Designing a minibinder against ferrous iron transport protein A

The target was ferrous iron transport protein A from Eubacteriales, a small protein associated with bacterial iron uptake.

Target sequence: MTLAEGNIDKKYVVEQVNLPITLEKRMESLGMTIGSKVTLLQQKRNKTSVILIRGTKFAIGRDVASNIYVREA

Starting minibinder, 94 residues: MKILLNKAKKALRKNGFSEKEVKDFEKEFLAVLDTIKEIAKWDFETAEVTAERSGDGYAFIYIYDEDGNAIGAFILFLNEGKILMLMFWIPPNQ

Structure prediction before any mutation:
Amino acid sequence: MTLAEGNIDKKYVVEQVNLPITLEKRMESLGMTIGSKVTLLQQKRNKTSVILIRGTKFAIGRDVASNIYVREA
Amino acid sequence: MKILLNKAKKALRKNGFSEKEVKDFEKEFLAVLDTIKEIAKWDFETAEVTAERSGDGYAFIYIYDEDGNAIGAFILFLNEGKILMLMFWIPPNQ
Repeated sequence: MTLAEGNIDKKYVVEQVNLPITLEKRMESLGMTIGSKVTLLQQKRNKTSVILIRGTKFAIGRDVASNIYVREA
Repeated sequence: MKILLNKAKKALRKNGFSEKEVKDFEKEFLAVLDTIKEIAKWDFETAEVTAERSGDGYAFIYIYDEDGNAIGAFILFLNEGKILMLMFWIPPNQ
């Protein structure tokens, strides 16, 4: 499933990031790696999501969230 | 948030971003505006904003408080003058 399909307050594990490699590498340096646990904190009507990874919050758009593949933790 | 947007646009222009890239950033910023307002508690009038372009097709817009502490960042992916994705990063303990 993708992170865009997730439920608020649920925890997930990142299995695959289908994004350009330079963006993927930068996100890894900020704490988003394959195998990382992610908690979906908010999901707005405009499809923006707030996620928590290792104490760091990201606000991400639907396009980004639809390219992050996850499983339930 | 209008003040933050204007500061970010100014920072982009000073660092060699085209007006097309600035417009694309504004569009993406407005799409996430309400979410940013809910999760960030920045002092928009006193925040310092910088921008840099990576040689690898992405850019960063950094936001600092008066004391020089990072309070947030935008992460942009650029492809031939288009911004394809925007992420907003918030440091721990915000």

The site combined a helical surface, including target T22, L23, R26, M27 and L30, with a strand running from T56 to I60. Target D63 and V64 lay just beyond that strand, while Q42, K44, T48 and V50 belonged to neighboring strands. Every structure and binding outcome described here was calculated, and none was measured.

Round 1. The replacement V32N put an amide on the second helix of the starting design, which had no reliably modelled position on the target. Predicted affinity was essentially unchanged, and the start remained the current lead. The variant could not be placed reliably either.

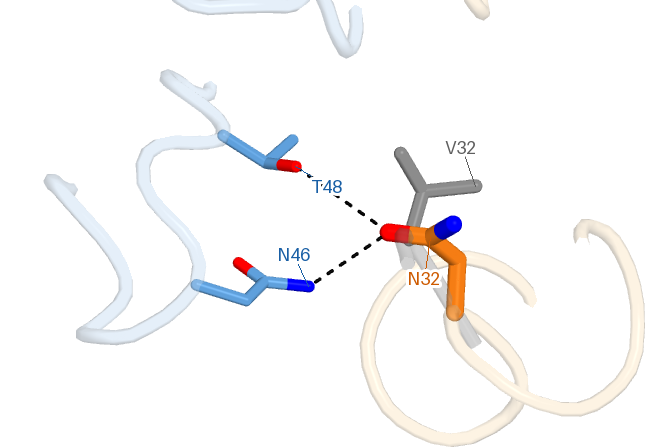
V32N near target N46 and T48, with the old side chain in gray, the new one in orange and target residues in blue. Only one of the repeated predictions is pictured each time, with dashes for its possible hydrogen bonds; the description keeps to bonds found in a majority of the models.

Round 2. W89I reduced a bulky side chain on the binder's fourth strand, again with no known contacts. The calculation favored neither version, and W89 stayed. The binding arrangement was still too uncertain to interpret.

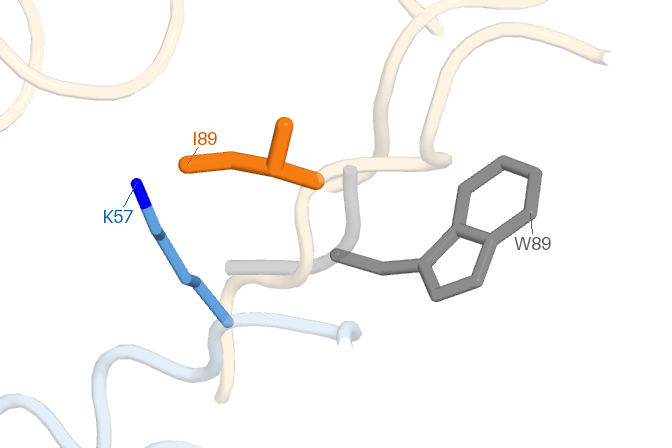
W89I near target K57, with the old binder laid onto the new pose.

Round 3. V32N returned alongside A70L in a loop and L86F on the fourth strand, all positions without established contacts. The combination came out ahead in the prediction and became the current lead. The binder now had a defined pose: N32 hydrogen-bonded to target T48, F86 grazed target G61, and L70 made no lasting contact. No single replacement could be credited, although V32N alone had been insufficient.

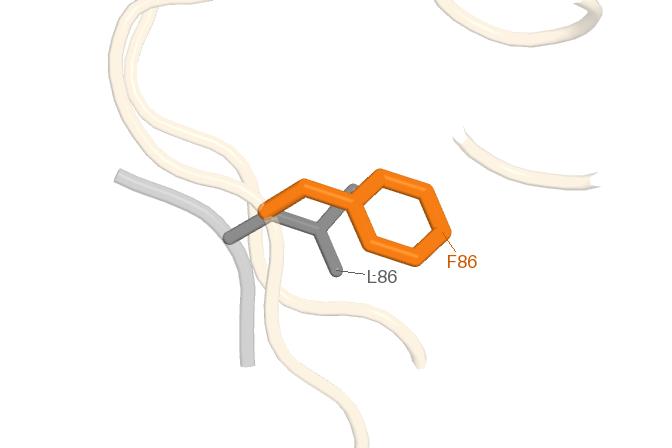
L86F, with no target residue close enough to draw.

Round 4. I39M changed a second-helix residue that rested against target V50. Predicted affinity fell, and I39 was retained. The variant had no dependable pose, perhaps because flexible methionine seated the helix less firmly than branched isoleucine.

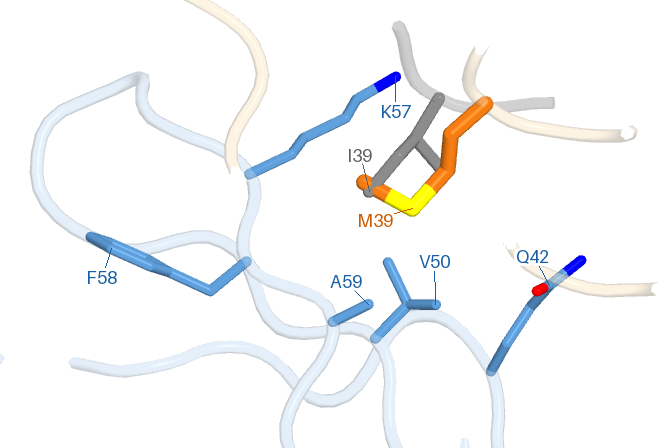
I39M with target Q42, V50, K57, F58 and A59.

Round 5. N32Y exchanged the amide bonded to target T48 for an aromatic ring. The two designs came out level in the prediction, so N32 stayed. The tyrosine lay against target T48, A59 and I60 and hydrogen-bonded to the backbone of G61. Losses elsewhere may have offset this, since binder M87 and I90 stopped packing against target F58 and K57, respectively.

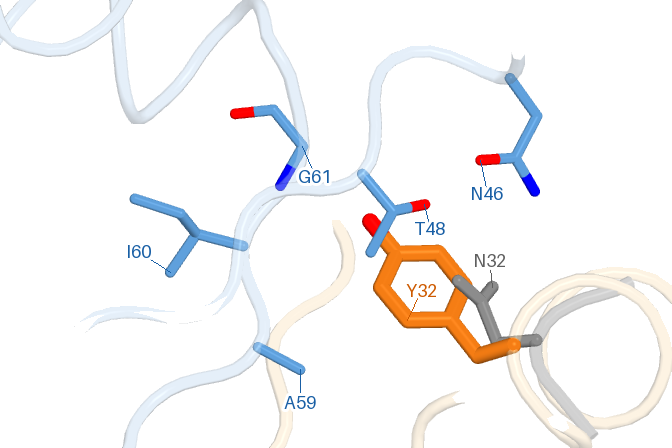
N32Y with target T48, A59, I60 and G61.

Round 6. L84E placed an acid on the fourth strand, where leucine had only brushed target D63. Predicted affinity rose sharply, and the variant became the current lead. The contacts did not explain why: E84 found no steady partner, while binder N32 lost its hydrogen bond to target T48 and binder I90 its packing against target K57.

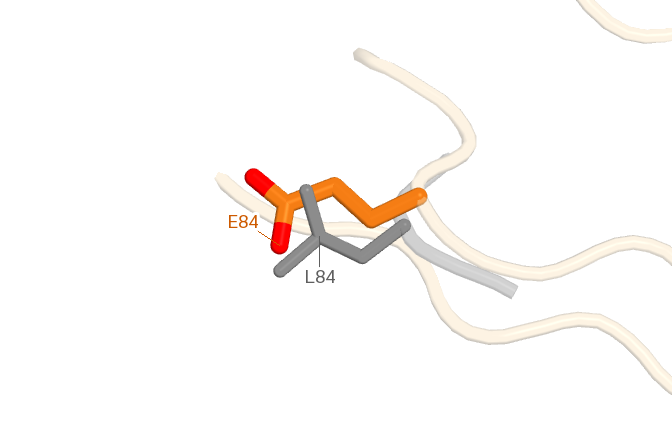
L84E, with no target residue within drawing distance.

Round 7. Y58V shortened a second-strand residue that covered target T22 and L23. The calculation strongly disfavored it, and it was dropped. Valine still touched both residues, but binder Y62 lost its hydrogen bond to target R26 and binder M85 left target L23. New hydrogen bonds to target N46 and T48 did not compensate. In this pose, the ring probably helped hold its neighbors against the target helix.

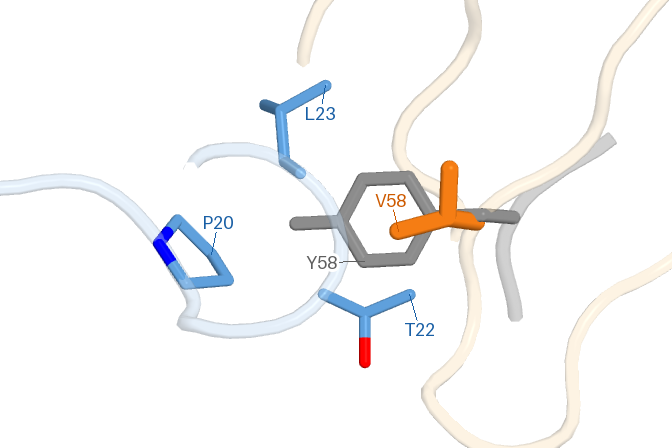
Y58V with target P20, T22 and L23.

Round 8. N32L made a nonpolar residue of an asparagine that by now only skimmed target N46 and T48. The variant came out far behind in the prediction and was set aside. Leucine packed against target T48, but binder Y58 and M85 lost target L23, and binder F88 lost target A59. As with tyrosine, closer packing here seemed to cost contacts elsewhere, this time with less in return.

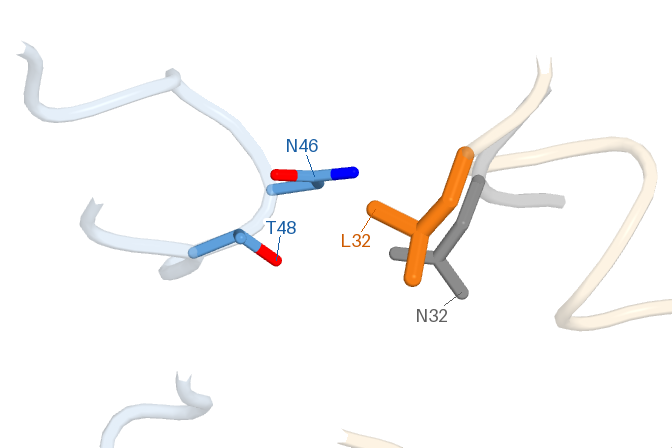
N32L beside target N46 and T48.

Round 9. M87I altered a fourth-strand methionine nestled among target M27, F58, I60 and V64. The modelled interface deteriorated greatly, so M87 was kept. The binder shifted, isoleucine scarcely reached target K57 and F58, and the backbone hydrogen bond between binder F88 and target A59 disappeared. A shorter, branched side chain probably could not reach into the hydrophobic patch.

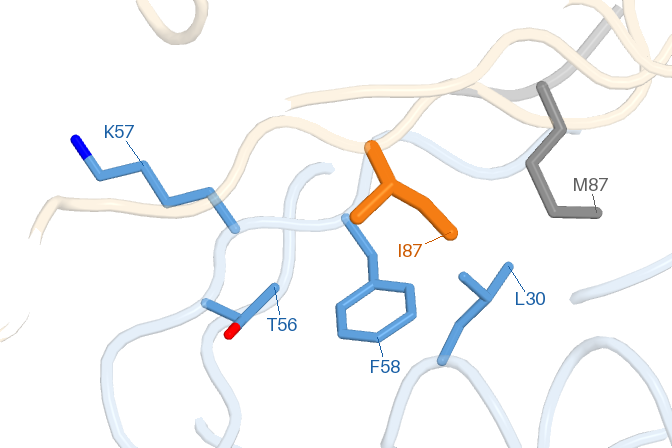
M87I with target L30, T56, K57 and F58, the old binder laid onto the new pose.

Round 10. E52Y, M85W and I90L came together. Binder E52 had formed a salt bridge with target R26, M85 had touched target L23 and V64, and I90 had shared a backbone hydrogen bond with target K57. Predicted affinity fell steeply, and none was kept. W85 spread onto target L19, P20 and D63, and L90 preserved the backbone bond, but Y52 had no stable contact. The lost salt bridge was a plausible cause, though it was not tested alone.

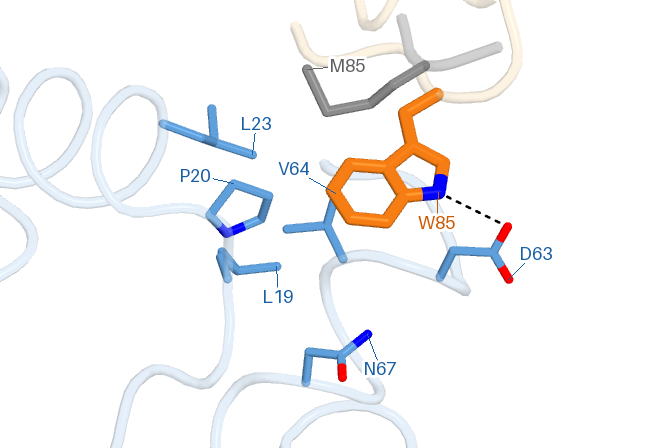
M85W with target L19, P20, L23, D63 and V64.

Round 11. Y58R put a positive charge in place of the ring lying on target T22 and L23. It was heavily disfavored by the calculation, and the current lead stood. No reliable pose remained, suggesting that this binding arrangement depended on the tyrosine's packing.

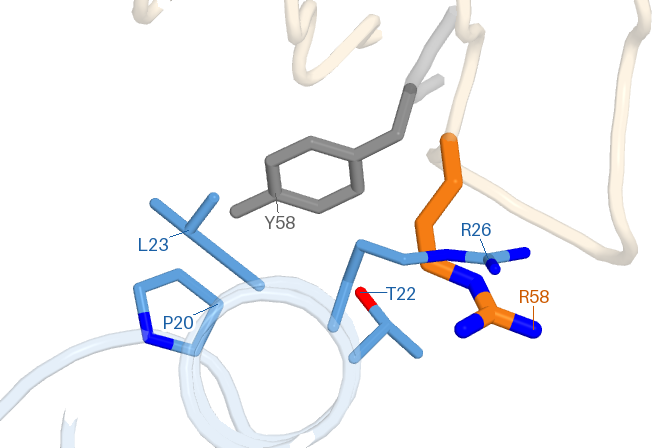
Y58R with target P20, T22, L23 and R26.

Round 12. Y58M offered the same two target residues a flexible, nonpolar side chain. It finished far behind in the prediction and was discarded. Methionine touched target L23 and R26, while binder E52 lost its salt bridge to R26 and binder D56 its hydrogen bond to target T22. Hydrophobicity alone apparently could not substitute for the ring in this pose.

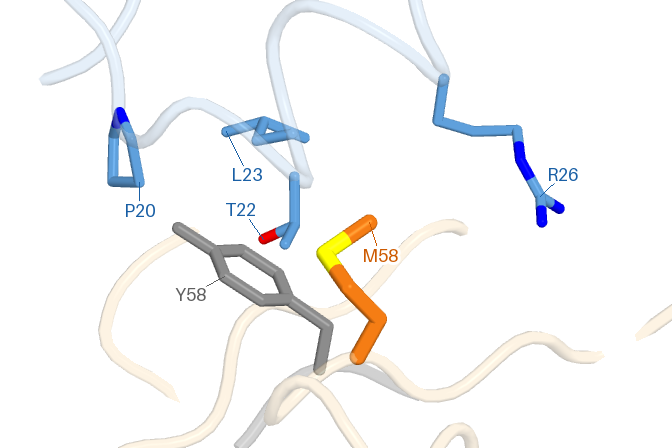
Y58M with target P20, T22, L23 and R26.

Round 13. Y62F, I75V and M87E were combined. Binder Y62 had hydrogen-bonded to target R26, third-strand I75 had lightly touched target L23, R26 and L30, and M87 had filled the patch around target F58. The modelled interface deteriorated severely, and all three were dropped. The binder could no longer be placed with confidence. Burying a charge at position 87 was a likely cost, but the missing hydroxyl and the smaller valine may have contributed.

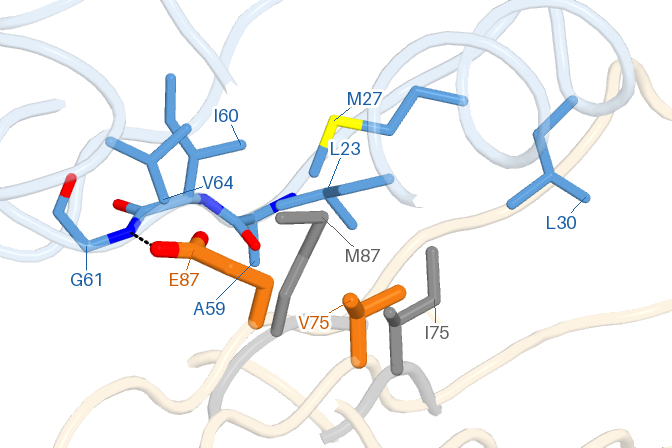
M87E and I75V with target L23, M27, L30, I60 and V64.

Round 14. T35D, W89F and I90F were made at once. Second-helix T35 had leaned on target K44, and binder I90 had bonded to the backbone of target K57. Binder W89 had covered target L30, T56 and F58 while hydrogen-bonding to the L30 backbone. The calculation strongly disfavored the set, leaving the current lead in place. With three changes and no trustworthy pose, the cause could not be assigned.

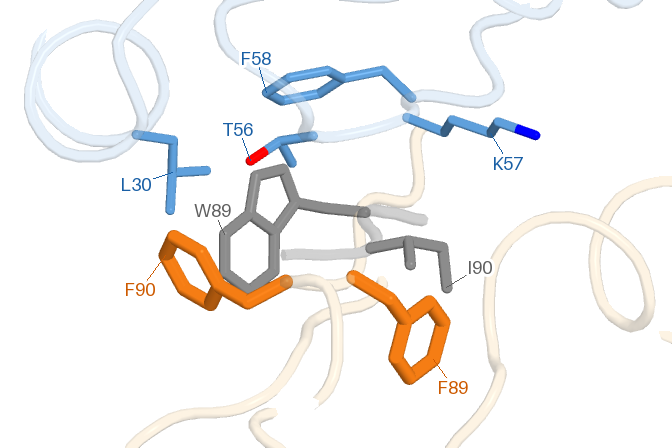
W89F and I90F with target L30, T56, K57 and F58.

Round 15. W89K exchanged that same tryptophan, with its contacts to target L30, T56 and F58, for a charged, flexible side chain. The modelled interface improved greatly, making this the current lead. Lysine only grazed target G55 and T56, but the binder moved. Its Y62, A73 and I75 gained packing against target R26, L30 and L23, respectively, while its I39 left target V50 and its Y58 left target T22. Binder M85 took over the patch around target M27, F58 and I60, and binder M87 occupied the tryptophan's former place. Lysine, which is readily exposed to water, probably let the fourth strand slide into a better pairing.

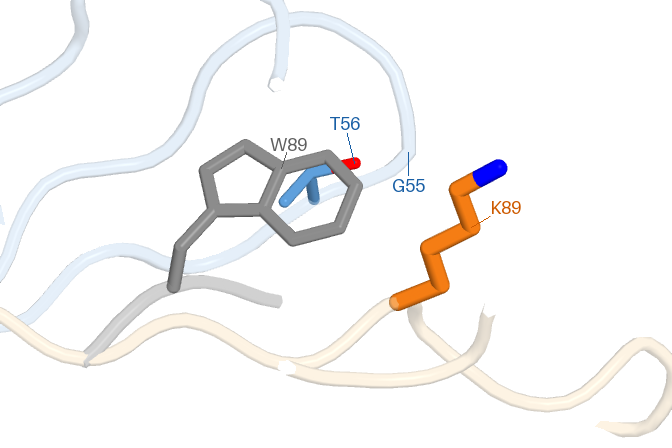
W89K near target G55 and T56, with the old binder laid onto the new pose.

Round 16. E84K reversed the charge of a residue that now sat near the acidic target D63, touched V64 and shared a backbone hydrogen bond with G61. Predicted affinity held about steady, and E84 stayed. Lysine kept the latter two contacts and added a salt bridge to target D63. That pair may have been too exposed to water to contribute much.

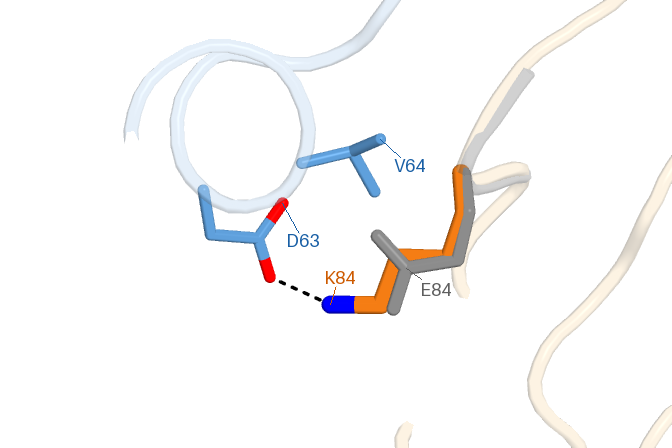
E84K beside target D63 and V64.

Round 17. Y58R was tried on the current lead, whose tyrosine now rested only on target L23. The prediction put the two about level, and Y58 was retained. Arginine also packed against L23, although binder F60 lost contact with target T22. The contrast with round 11 suggested that the shifted pose relied less on this ring.

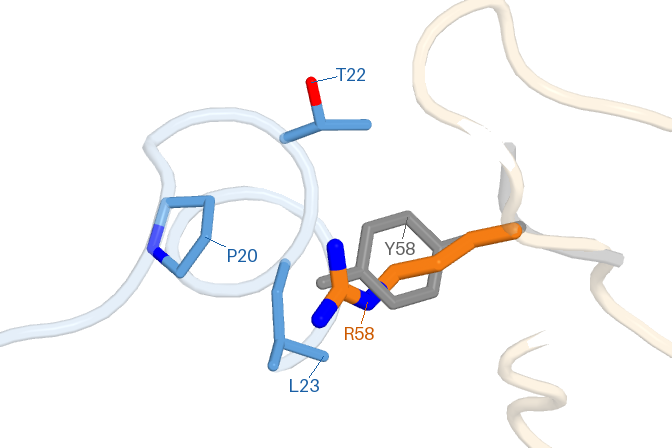
Y58R with target P20, T22 and L23.

The best design overall came from round 15. It carried V32N, A70L, L84E, L86F and W89K, and came out far ahead of the start in the prediction.

Final sequence: MKILLNKAKKALRKNGFSEKEVKDFEKEFLANLDTIKEIAKWDFETAEVTAERSGDGYAFIYIYDEDGNLIGAFILFLNEGKIEMFMFKIPPNQ

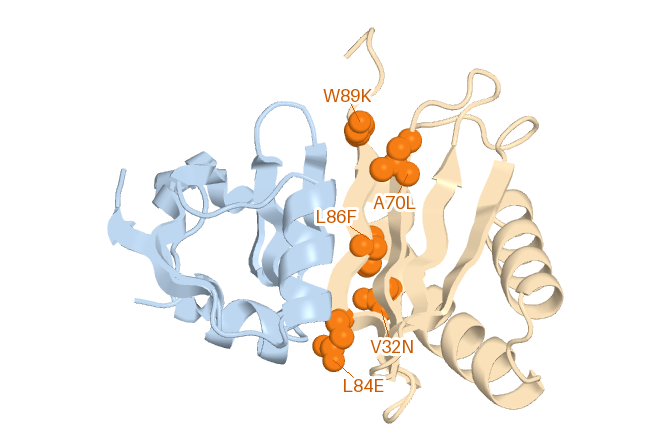
The final complex, with the target in pale blue, the binder in pale orange and side chains that differ from the start as orange spheres.

For this target, the predictions favored a binder that paired a strand with the target's own. Backbone hydrogen bonds joined binder E84, F86, F88 and I90 to target G61, A59, K57 and G55, respectively. Between them, the long, flexible, nonpolar M85 and M87 covered target M27, L30, F58 and I60. Aromatic and aliphatic side chains at binder positions 58, 60, 62, 73 and 75 met the target helix. Polar partners completed the site: binder E52 and Y62 for target R26, D56 for target T22, E38 for target Q42 and K44, and K82 for target D63.

The calculations preferred lysine to tryptophan at binder position 89 and accepted either charge at 84. In the earlier pose they disfavored leucine at 32, methionine at 39, isoleucine at 87, and combinations that removed a polar partner of target R26. They also disfavored every replacement tried for binder Y58 until the pose moved, so these preferences were best read as belonging to a particular binding arrangement.